The binder covered a patch of 7,8-dihydroneopterin aldolase, a folate pathway enzyme from Gammaproteobacteria, where a short helical stretch rich in charged residues runs into an exposed hydrophobic segment and a strand, with a further loop alongside. The binder was an antibody Fv, numbered here sequentially along VH and along VL. All structures and binding effects are model predictions, so experiments might show something different.

Target sequence: MLDIVSVKGLKVSTTIGILDWEKEILQPLVIDLDMYHSCQEAAVTGNIYDALDYAAVSESVRTLLQGSAWGLIETVAEDVAKHIMERFNVRGMTICVKKPTAVAEAEYVSVTITRGVVSA

Starting design: VH: EVKLQESGPSLVKPSQTLSLTCSVTGDSVTSRFWSWIRQFPGNRLEYMGFVSKSGNPYYNPSLKSRISITRDTSKNQYYLDLNSVTTEDTAVYYCANFLMEYWGQGTTVTVSS VL: DIELTQSPATLSVTPGNSVSISCRASQSRNGWYALFFMFWYQQKSHESPRLLIKYGSQLESGIPSRFSGSGSGTDFTLSINSVETEDLAVYFCQQLSGGRFTFGGGTKLEIK

Folding the sequences together gives this model.
Amino acid sequence: MLDIVSVKGLKVSTTIGILDWEKEILQPLVIDLDMYHSCQEAAVTGNIYDALDYAAVSESVRTLLQGSAWGLIETVAEDVAKHIMERFNVRGMTICVKKPTAVAEAEYVSVTITRGVVSA
Amino acid sequence: EVKLQESGPSLVKPSQTLSLTCSVTGDSVTSRFWSWIRQFPGNRLEYMGFVSKSGNPYYNPSLKSRISITRDTSKNQYYLDLNSVTTEDTAVYYCANFLMEYWGQGTTVTVSS
Amino acid sequence: DIELTQSPATLSVTPGNSVSISCRASQSRNGWYALFFMFWYQQKSHESPRLLIKYGSQLESGIPSRFSGSGSGTDFTLSINSVETEDLAVYFCQQLSGGRFTFGGGTKLEIK
């Protein structure tokens, strides 16, 4: 059974959308991450290098999203998941990418994907 | 540095077409979205529309049947045409980029017989 | 269409004092992101408008830090701390929704 390290409500402003005018502005995305990880070693040793560095994950995601212009939130979800899994040795995760500005009458439109190993 | 300059007639008769030019320097007309905005007597501002990097226009619905925004990439200019003008179209006309970070100086157009 | 109502229409202030200019949207853009689509402009006599604040609170390059933007829901504010004589101008709020911009009616700041 794997533990979950979560980052919820990560707000990142980037260029996102397929409409012509969307390519000229920043819009917010809200990102929820669930990263499957064993927390036991860090809890026992107290060593920060045995724990998943969720602050570093969060900053890395911000840098990735702000380094490009994006079209679909599906692409954001796939690229962020791949980025986290490769760079932080996360073997499985769930990501939800929310676009609050996509539909005026809705709180947000989102995509949720799960990749990698999510159970022992 | 991006600079914008409006040019065109200062007086247009009712029912005619108002035609204005915005000359862009310091950037290519194809590298940004470009807007037209007007300011009526009494300070009210109205967004008129834009032309995209691809040359596709967007028009304020209140003007849709009368407005055309086009560009000429070889002259590095974009244009406003407003058909069938009335005295209510008397305003200062500005060109700007999409987010209005850069504005032209404005050109006053009076519609009068 | 979203209408923006600015208040007051005219504001008189002694240099060194602080002021706030209100902008109210006719329709709720529920959620925290409503501020993100608000912009503020300064227009001095015989000049073009000048962008002050973008995305609700981000100061445009070259704008003094005495200007700030805030708000949520339908209510947005431009604040000017320690007003200076060069701040004599008309101030406009603006919002972006669905590729369409609308402006508030303006607030004239007068210096006593």
């Amino acid at each position: 059974m794997l533990d979950i390290v979560s980052v919820k409500g990560l707000k990142v402003s980037t260029t996102i959308g397929i409409l012509d005018w969307e390519k000229e502005i920043l819009q917010p995305l809200v990102i929820d991450l669930d990263m499957y990880h064993s927390c036991q070693e860090a809890a026992v040793t107290g060593n920060i290098y045995d724990a998943l560095d969720y602050a570093a994950v969060s900053e890395s995601v911000r840098t990735l999203l702000q380094g490009s212009a994006w079209g679909l939130i599906e692409t954001v979800a796939e690229d962020v998941a791949k980025h986290i899994m490769e760079r932080f040795n996360v073997r499985g995760m769930t990501i939800c990418v929310k676009k609050p500005t996509a539909v005026a009458e809705a709180e947000y439109v989102s995509v949720t994907i799960t990749r990698g190993v999510v159970s022992a | 540095e991006v600079k914008l300059q409006e040019s065109g007639p200062s007086l247009v008769k009712p029912s005619q077409t108002l035609s204005l030019t915005c000359s862009v320097t310091g950037d290519s007309v194809t590298s940004r979205f470009w807007s037209w905005i007007r300011q009526f007597p009494g300070n009210r501002l109205e967004y008129m529309g834009f032309v995209s990097k691809s040359g596709n226009p967007y028009y304020n619905p209140s003007l849709k049947s009368r407005i055309s925004i086009t560009r000429d990439t070889s002259k590095n200019q974009y244009y406003l045409d407003l058909n069938s003008v009335t005295t209510e179209d008397t305003a200062v006309y500005y060109c700007a980029n999409f987010l209005m970070e850069y504005w032209g100086q404005g050109t006053t157009v009076t519609v009068s017989s | 269409d979203i209408e923006l109502t600015q208040s007051p229409a005219t504001l008189s202030v002694t240099p060194g004092n602080s002021v706030s200019i209100s902008c109210r949207a006719s329709q709720s853009r529920n959620g925290w992101y409503a501020l993100f689509f608000m912009f503020w402009y300064q227009q001095k006599s015989h000049e073009s408008p000048r962008l002050l604040i973008k995305y609700g609170s981000q100061l445009e390059s070259g704008i003094p830090s005495r200007f700030s933007g805030s708000g949520s829901g339908t209510d947005f504010t431009l604040s000017i701390n320690s007003v200076e004589t060069e701040d004599l101008a008309v101030y406009f709020c603006q919002q972006l929704s669905g590729g369409r911009f609308t402006f508030g009616g303006g607030t004239k700041l007068e210096i006593k």

In the starting model, VH faced the target's helical stretch. VH Phe33 lay against Asp20, Trp21 and Glu24, VH Lys53 formed a salt bridge with Glu24, and VH Phe98 and Leu99 met Ile25. The aromatic residues of CDR-L1 spread over the target's strands and the Pro100 loop, while VL Tyr55 held Leu26.

The first candidate carried VH N56D and VL R29F+F36I+F37I, and it ranked far lower than the start. No reliable pose emerged, so only the old contacts offered clues. In CDR-L1, Phe36 had covered the target's Ser13, Leu26, Gln27 and Pro28, and Phe37 had covered Gln27 and Thr101; isoleucine offers less flat surface for either job. VH Asn56 and VL Arg29 had only grazed the target, although the new aspartate risked repulsion from Asp20. No single edit could be blamed.

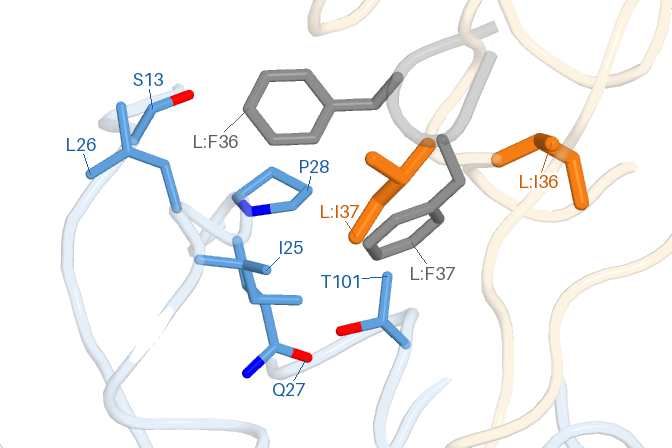
VL F37I and F36I near target Ser13, Leu26, Gln27, Pro28 and Thr101, with old side chains gray, new ones orange and target residues blue. Dashes in these pictures mark polar contacts in a single prediction; the text counts only contacts that most of the models share.

With VH F33V and VL Y55L, computed binding went down. Valine in CDR-H1 still touched Asp20 but no longer reached Trp21 or Glu24. Leucine in CDR-L2 stayed against Leu26 but, having no hydroxyl, lost the tyrosine's hydrogen bond to that residue's backbone. VL Phe36 also slipped off Leu26. A new hydrogen bond from VH Ser52 to Asp20 apparently did not make up for these losses.

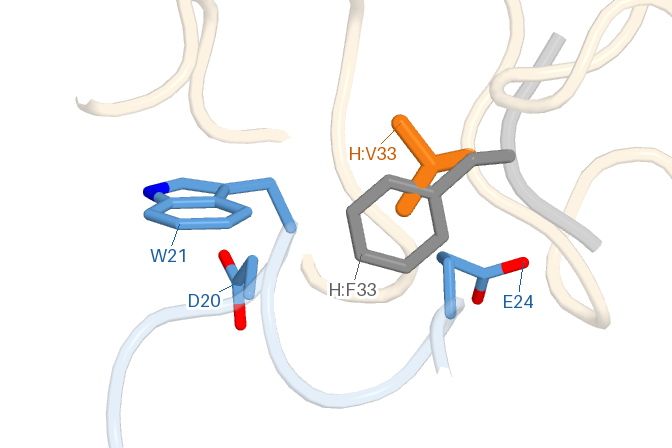
VH F33V beside target Asp20, Trp21 and Glu24.

VL Y33F+Y55D underperformed the start by a wide margin in silico, and the complex could not be placed with confidence. Tyr33 in CDR-L1 had rested on the target's Pro100 and Thr101, and phenylalanine removed only its hydroxyl. Aspartate was the more drastic edit, putting a short, charged group where a ring had met hydrophobic Leu26. That made it the likelier cause, though the pair was not separated.

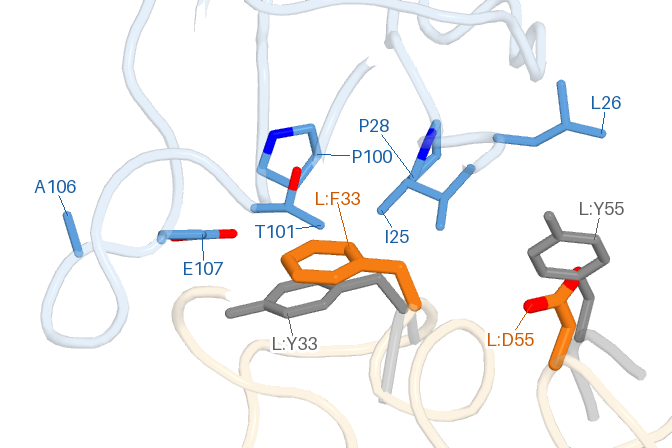
VL Y33F and Y55D with target Ile25, Leu26, Pro100 and Thr101.

VH S54E+F98Y ranked higher than the start. Ser54 in CDR-H2 had made no lasting contact, and its replacement sat near the like charge of the target's Asp20. Tyrosine in CDR-H3 kept the phenylalanine's contacts with Trp21 and Glu24 but not with Ile25. These contacts did not explain the gain. Both edits were carried forward in the best design so far.

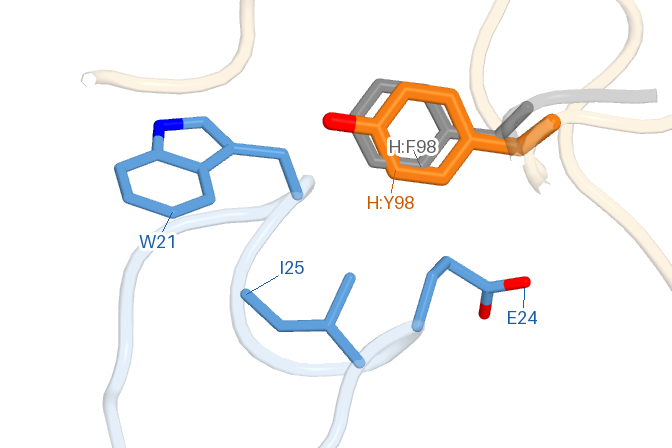
VH F98Y next to target Trp21, Glu24 and Ile25.

VL F37N left computed binding about level with the best design so far. The ring in CDR-L1 had lain on the target's Gln27 and Thr101, whereas the small, polar asparagine made no persistent contact. Those contacts therefore seemed dispensable in this setting: a residue can touch a target without contributing much. Phe37 stayed.

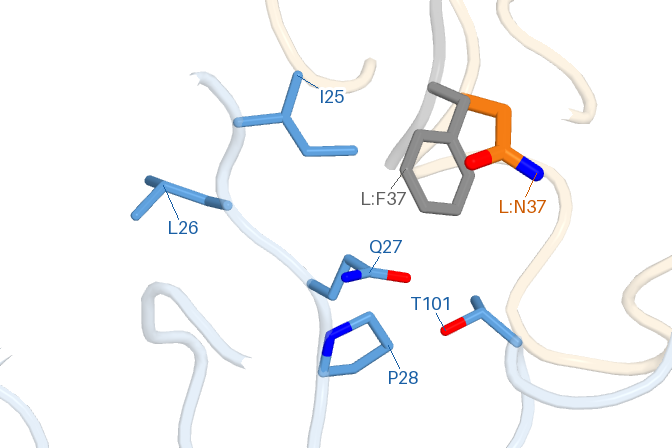
VL F37N near target Gln27, Pro28 and Thr101.

VL Y55K was expected to reduce affinity sharply. Lysine still lay against Leu26, but the hydrogen bond to the target backbone disappeared, and new contacts of VH Ser52 and Asn56 with Asp20 did not compensate. Because this edit came alone, it showed that the position mattered. A rigid ring that both covers Leu26 and presents a hydroxyl to its backbone probably suited the site better than a flexible, charged chain.

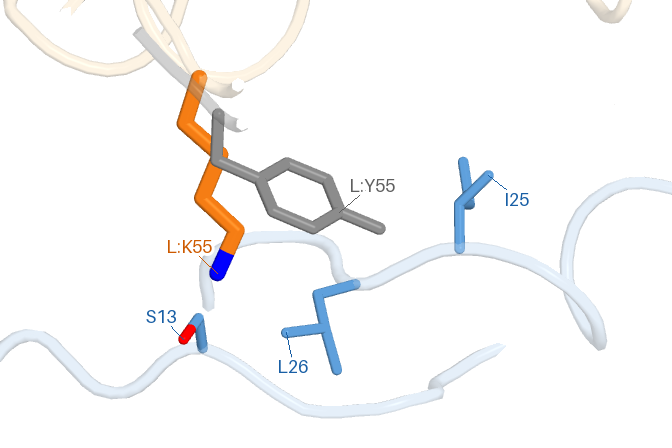
VL Y55K with target Ser13, Ile25 and Leu26.

Computed binding went up with VH F33H. Histidine gave up the phenylalanine's contact with Trp21, stayed against Asp20 and Glu24, and added a hydrogen bond to the Asp20 backbone. Nearby, VH Ser52 bonded to Asp20 and VH Glu54 formed a salt bridge with Lys23, although VH Tyr98 lost contact with Glu24. A polar ring plausibly fitted this charged helix better, keeping the reach that valine had lacked while adding hydrogen bonding. The edit joined the best design so far.

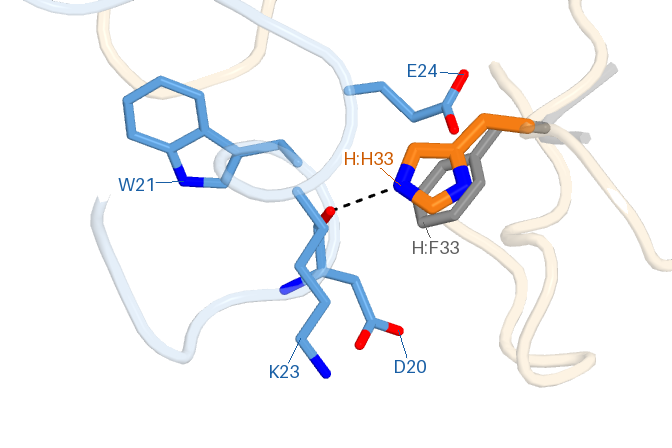
VH F33H among target Asp20, Trp21, Lys23 and Glu24.

VH N56M underperformed the best design so far in silico. By now Asn56 in CDR-H2 was hydrogen bonded to the target's Asp20, and methionine merely brushed that residue. Elsewhere, VL Leu96 gained contact with Trp21 and VL Phe37 lost Pro28. The simplest inference was that the carboxylate favored a neutral hydrogen bond donor here, which methionine is not. Asparagine was kept.

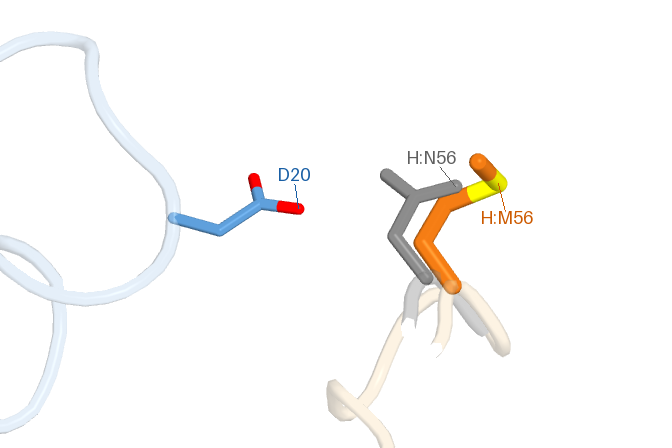
VH N56M beside target Asp20.

VL A34L made no appreciable difference to the ranking. Although the position lay in CDR-L1 among residues that met the target, neither alanine nor leucine made steady contact. The extra hydrophobic bulk apparently had nothing to engage, and the edit was not retained.

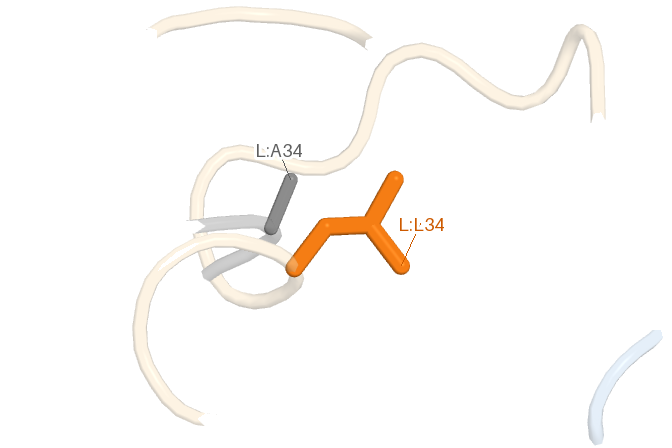
VL A34L, with no target residue close enough to be drawn.

For VH R32Y+S52H and VL F37S+G98L together, computed binding fell steeply. There was no trustworthy pose to inspect. Ser52 in CDR-H2 had sat against Asp20 and bonded to it, so a histidine there may have been too bulky. VH Arg32 and VL Gly98 had only skimmed Glu24 and Trp21, respectively. Serine at VL 37 removed a ring, but the earlier tolerance of asparagine argued against that being the whole explanation.

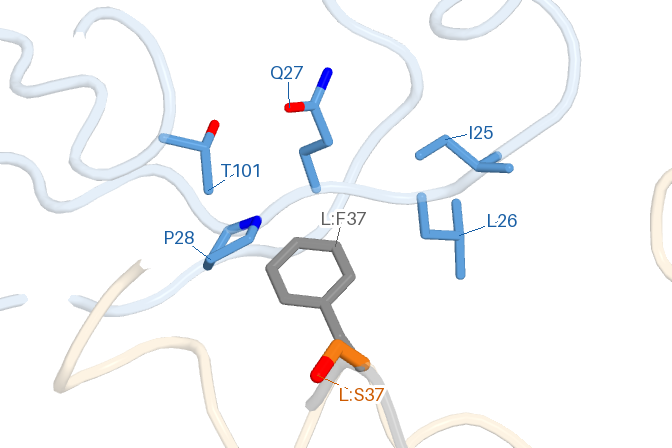
VL F37S, laid onto the earlier design's pose, near target Gln27, Pro28 and Thr101.

The candidate with VH V29I+Y98F and VL L96V+G98R outperformed the best design so far in silico. In CDR-L3, where glycine had scarcely reached Trp21, arginine lay against that ring and hydrogen bonded to the Thr101 backbone. Valine preserved the leucine's contact with Ile25, which VL Phe37 and Tyr55 now also touched. The restored VH Phe98 met Trp21 and Glu24 instead of Trp21 and Ile25, while VH 29 remained out of contact. Arginine was an appealing explanation, but it had not been tested alone. All four edits were carried forward.

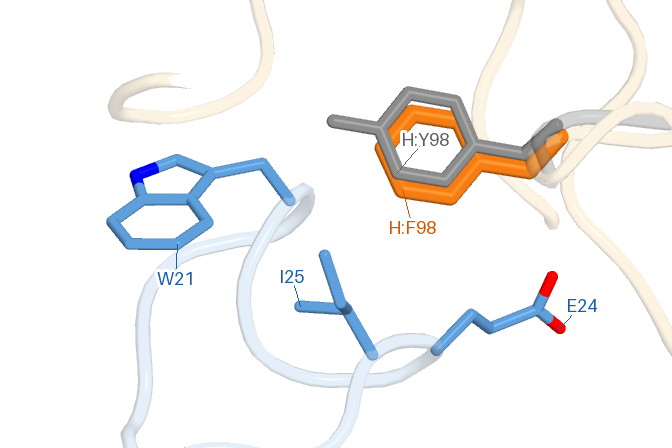
VH Y98F with target Trp21, Glu24 and Ile25.

VL F36Y+F37W+Y55V+R98K ranked far below the new best design so far and gave no dependable pose. The CDR-L1 edits enlarged rings already in contact with the target from Ile25 to Pro28, and may have crowded it. Lysine replaced the arginine that had bridged Trp21 and Thr101. Valine could supply neither the ring nor the backbone hydrogen bond of Tyr55, a loss that fitted the earlier results there, though the other edits could have contributed.

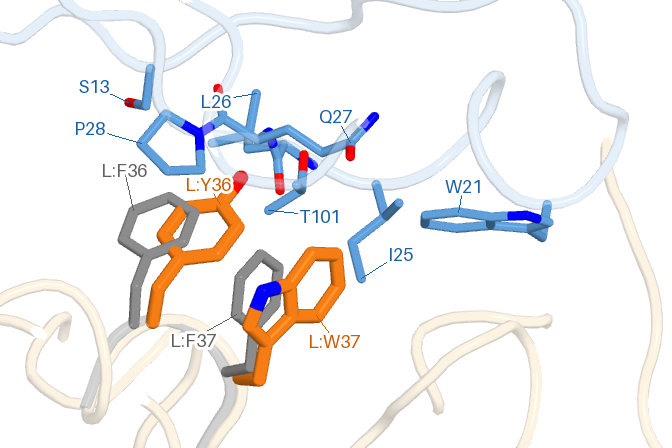
VL F37W and F36Y, laid onto the earlier design's pose, near target Ser13, Ile25, Leu26, Gln27, Pro28 and Thr101.

A large drop in computed binding followed VH S52E+L99D. Again the pose was unresolved, but both edits were chemically unpromising. Glutamate put a longer, negative side chain where serine had bonded to the target's Asp20. Aspartate put a charge in CDR-H3 where leucine had met nonpolar Ile25. Repulsion, the cost of stripping water from a charge, or both could have been responsible.

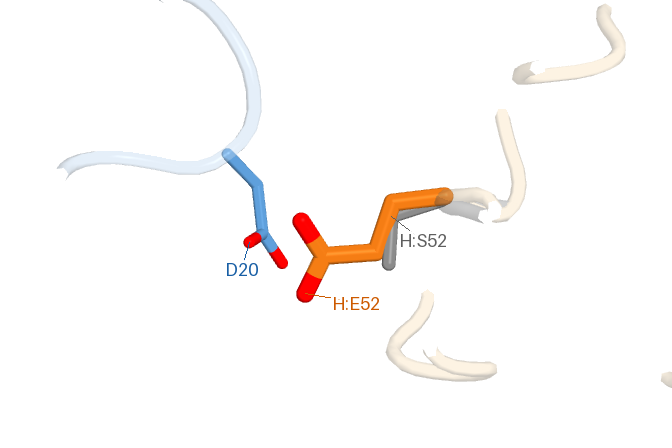
VH S52E, laid onto the earlier design's pose, beside target Asp20.

VL Y33W ranked about the same as the best design so far. Tryptophan covered Pro28, Pro100 and Thr101 as tyrosine had, but lacked its hydrogen bond to the Pro100 backbone. Aromatic contact with the prolines may have mattered more than that bond, or the larger ring may have offset its loss. Tyrosine remained.

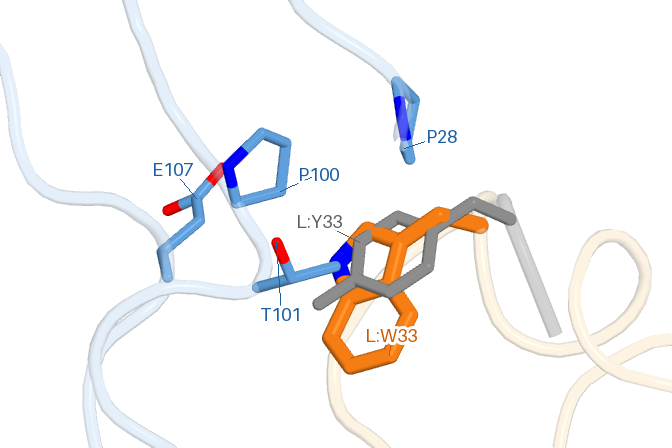
VL Y33W against target Pro28, Pro100 and Thr101.

VH E54Q+F98Y+L99G with VL F36L was expected to reduce affinity greatly. With no convincing pose, the reasons had to be inferred. Glutamine could not keep the salt bridge to Lys23, glycine removed the side chain that had met Ile25, and leucine replaced the broad ring lying over Ser13 and Leu26 to Pro28. Tyrosine at VH 98 had been part of earlier leading designs, so it was the least likely cause.

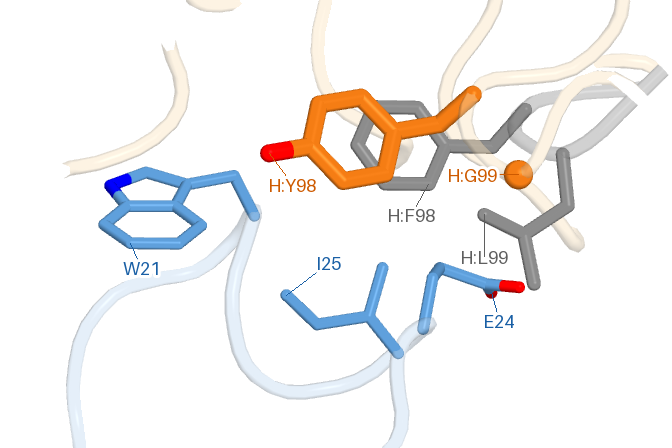
VH F98Y and L99G near target Trp21, Glu24 and Ile25.

With VL R98Q, computed binding held roughly steady. Glutamine kept the hydrogen bond to the Thr101 backbone but lost the contact with Trp21. Neither the positive charge nor that contact therefore seemed essential, and a side chain able to donate a hydrogen bond to the loop may have sufficed. Arginine was retained.

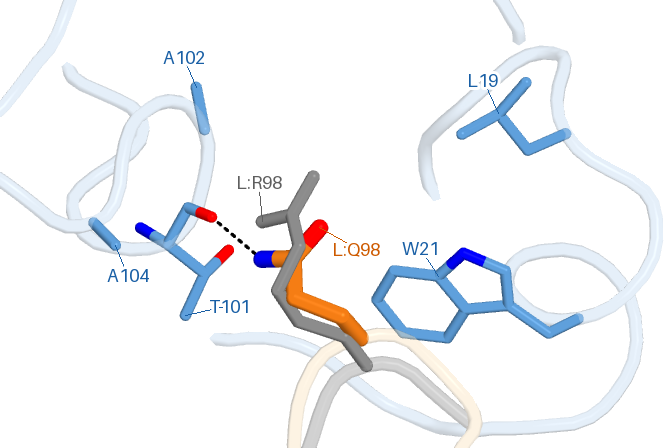
VL R98Q with target Trp21, Thr101 and Ala102.

The best design overall carried VH V29I+F33H+S54E and VL L96V+G98R, with VH 98 back at its original phenylalanine. It ranked far higher than the start, and its interface was predicted with confidence.

Final design: VH: EVKLQESGPSLVKPSQTLSLTCSVTGDSITSRHWSWIRQFPGNRLEYMGFVSKEGNPYYNPSLKSRISITRDTSKNQYYLDLNSVTTEDTAVYYCANFLMEYWGQGTTVTVSS VL: DIELTQSPATLSVTPGNSVSISCRASQSRNGWYALFFMFWYQQKSHESPRLLIKYGSQLESGIPSRFSGSGSGTDFTLSINSVETEDLAVYFCQQVSRGRFTFGGGTKLEIK

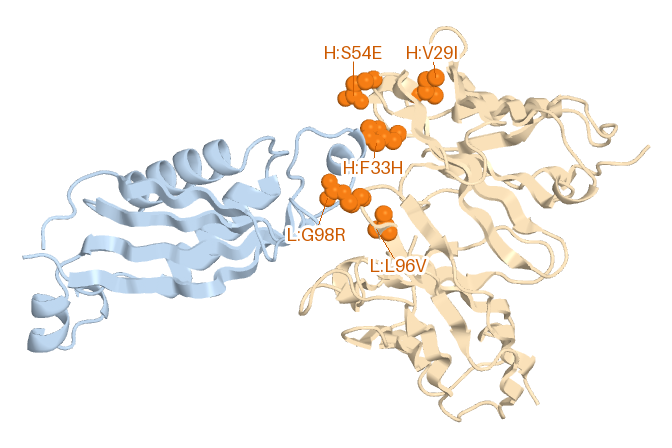
The whole final complex, with the target pale blue, the binder pale orange and side chains that differ from the start as orange spheres.

The predictions favored polar partners for the target's charged helix. Histidine at VH 33 gave the only gain traced to a single edit, and VH Ser52, Asn56 and Tyr58 surrounded Asp20 with neutral hydrogen bonding groups. VH Lys53 and Glu54 paired with Glu24 and Lys23. Around Trp21 and Ile25, the favored design used an aromatic ring at VH 98 and aliphatic side chains at VH 99 and VL 96. Leu26 was best served by tyrosine at VL 55, and every candidate that replaced it ranked lower. Tyrosine or tryptophan suited VL 33, and arginine or glutamine at VL 98 reached the Thr101 backbone.

The predictions argued most directly against losing VL Tyr55 or exchanging the donor at VH 56 for a nonpolar chain. They also cautioned against enlarging VH Ser52, making VH Leu99 charged or tiny, and replacing VL Phe36, although those edits were seen only in combinations. VL 34 and VL 37 each tolerated a single edit without any predicted benefit.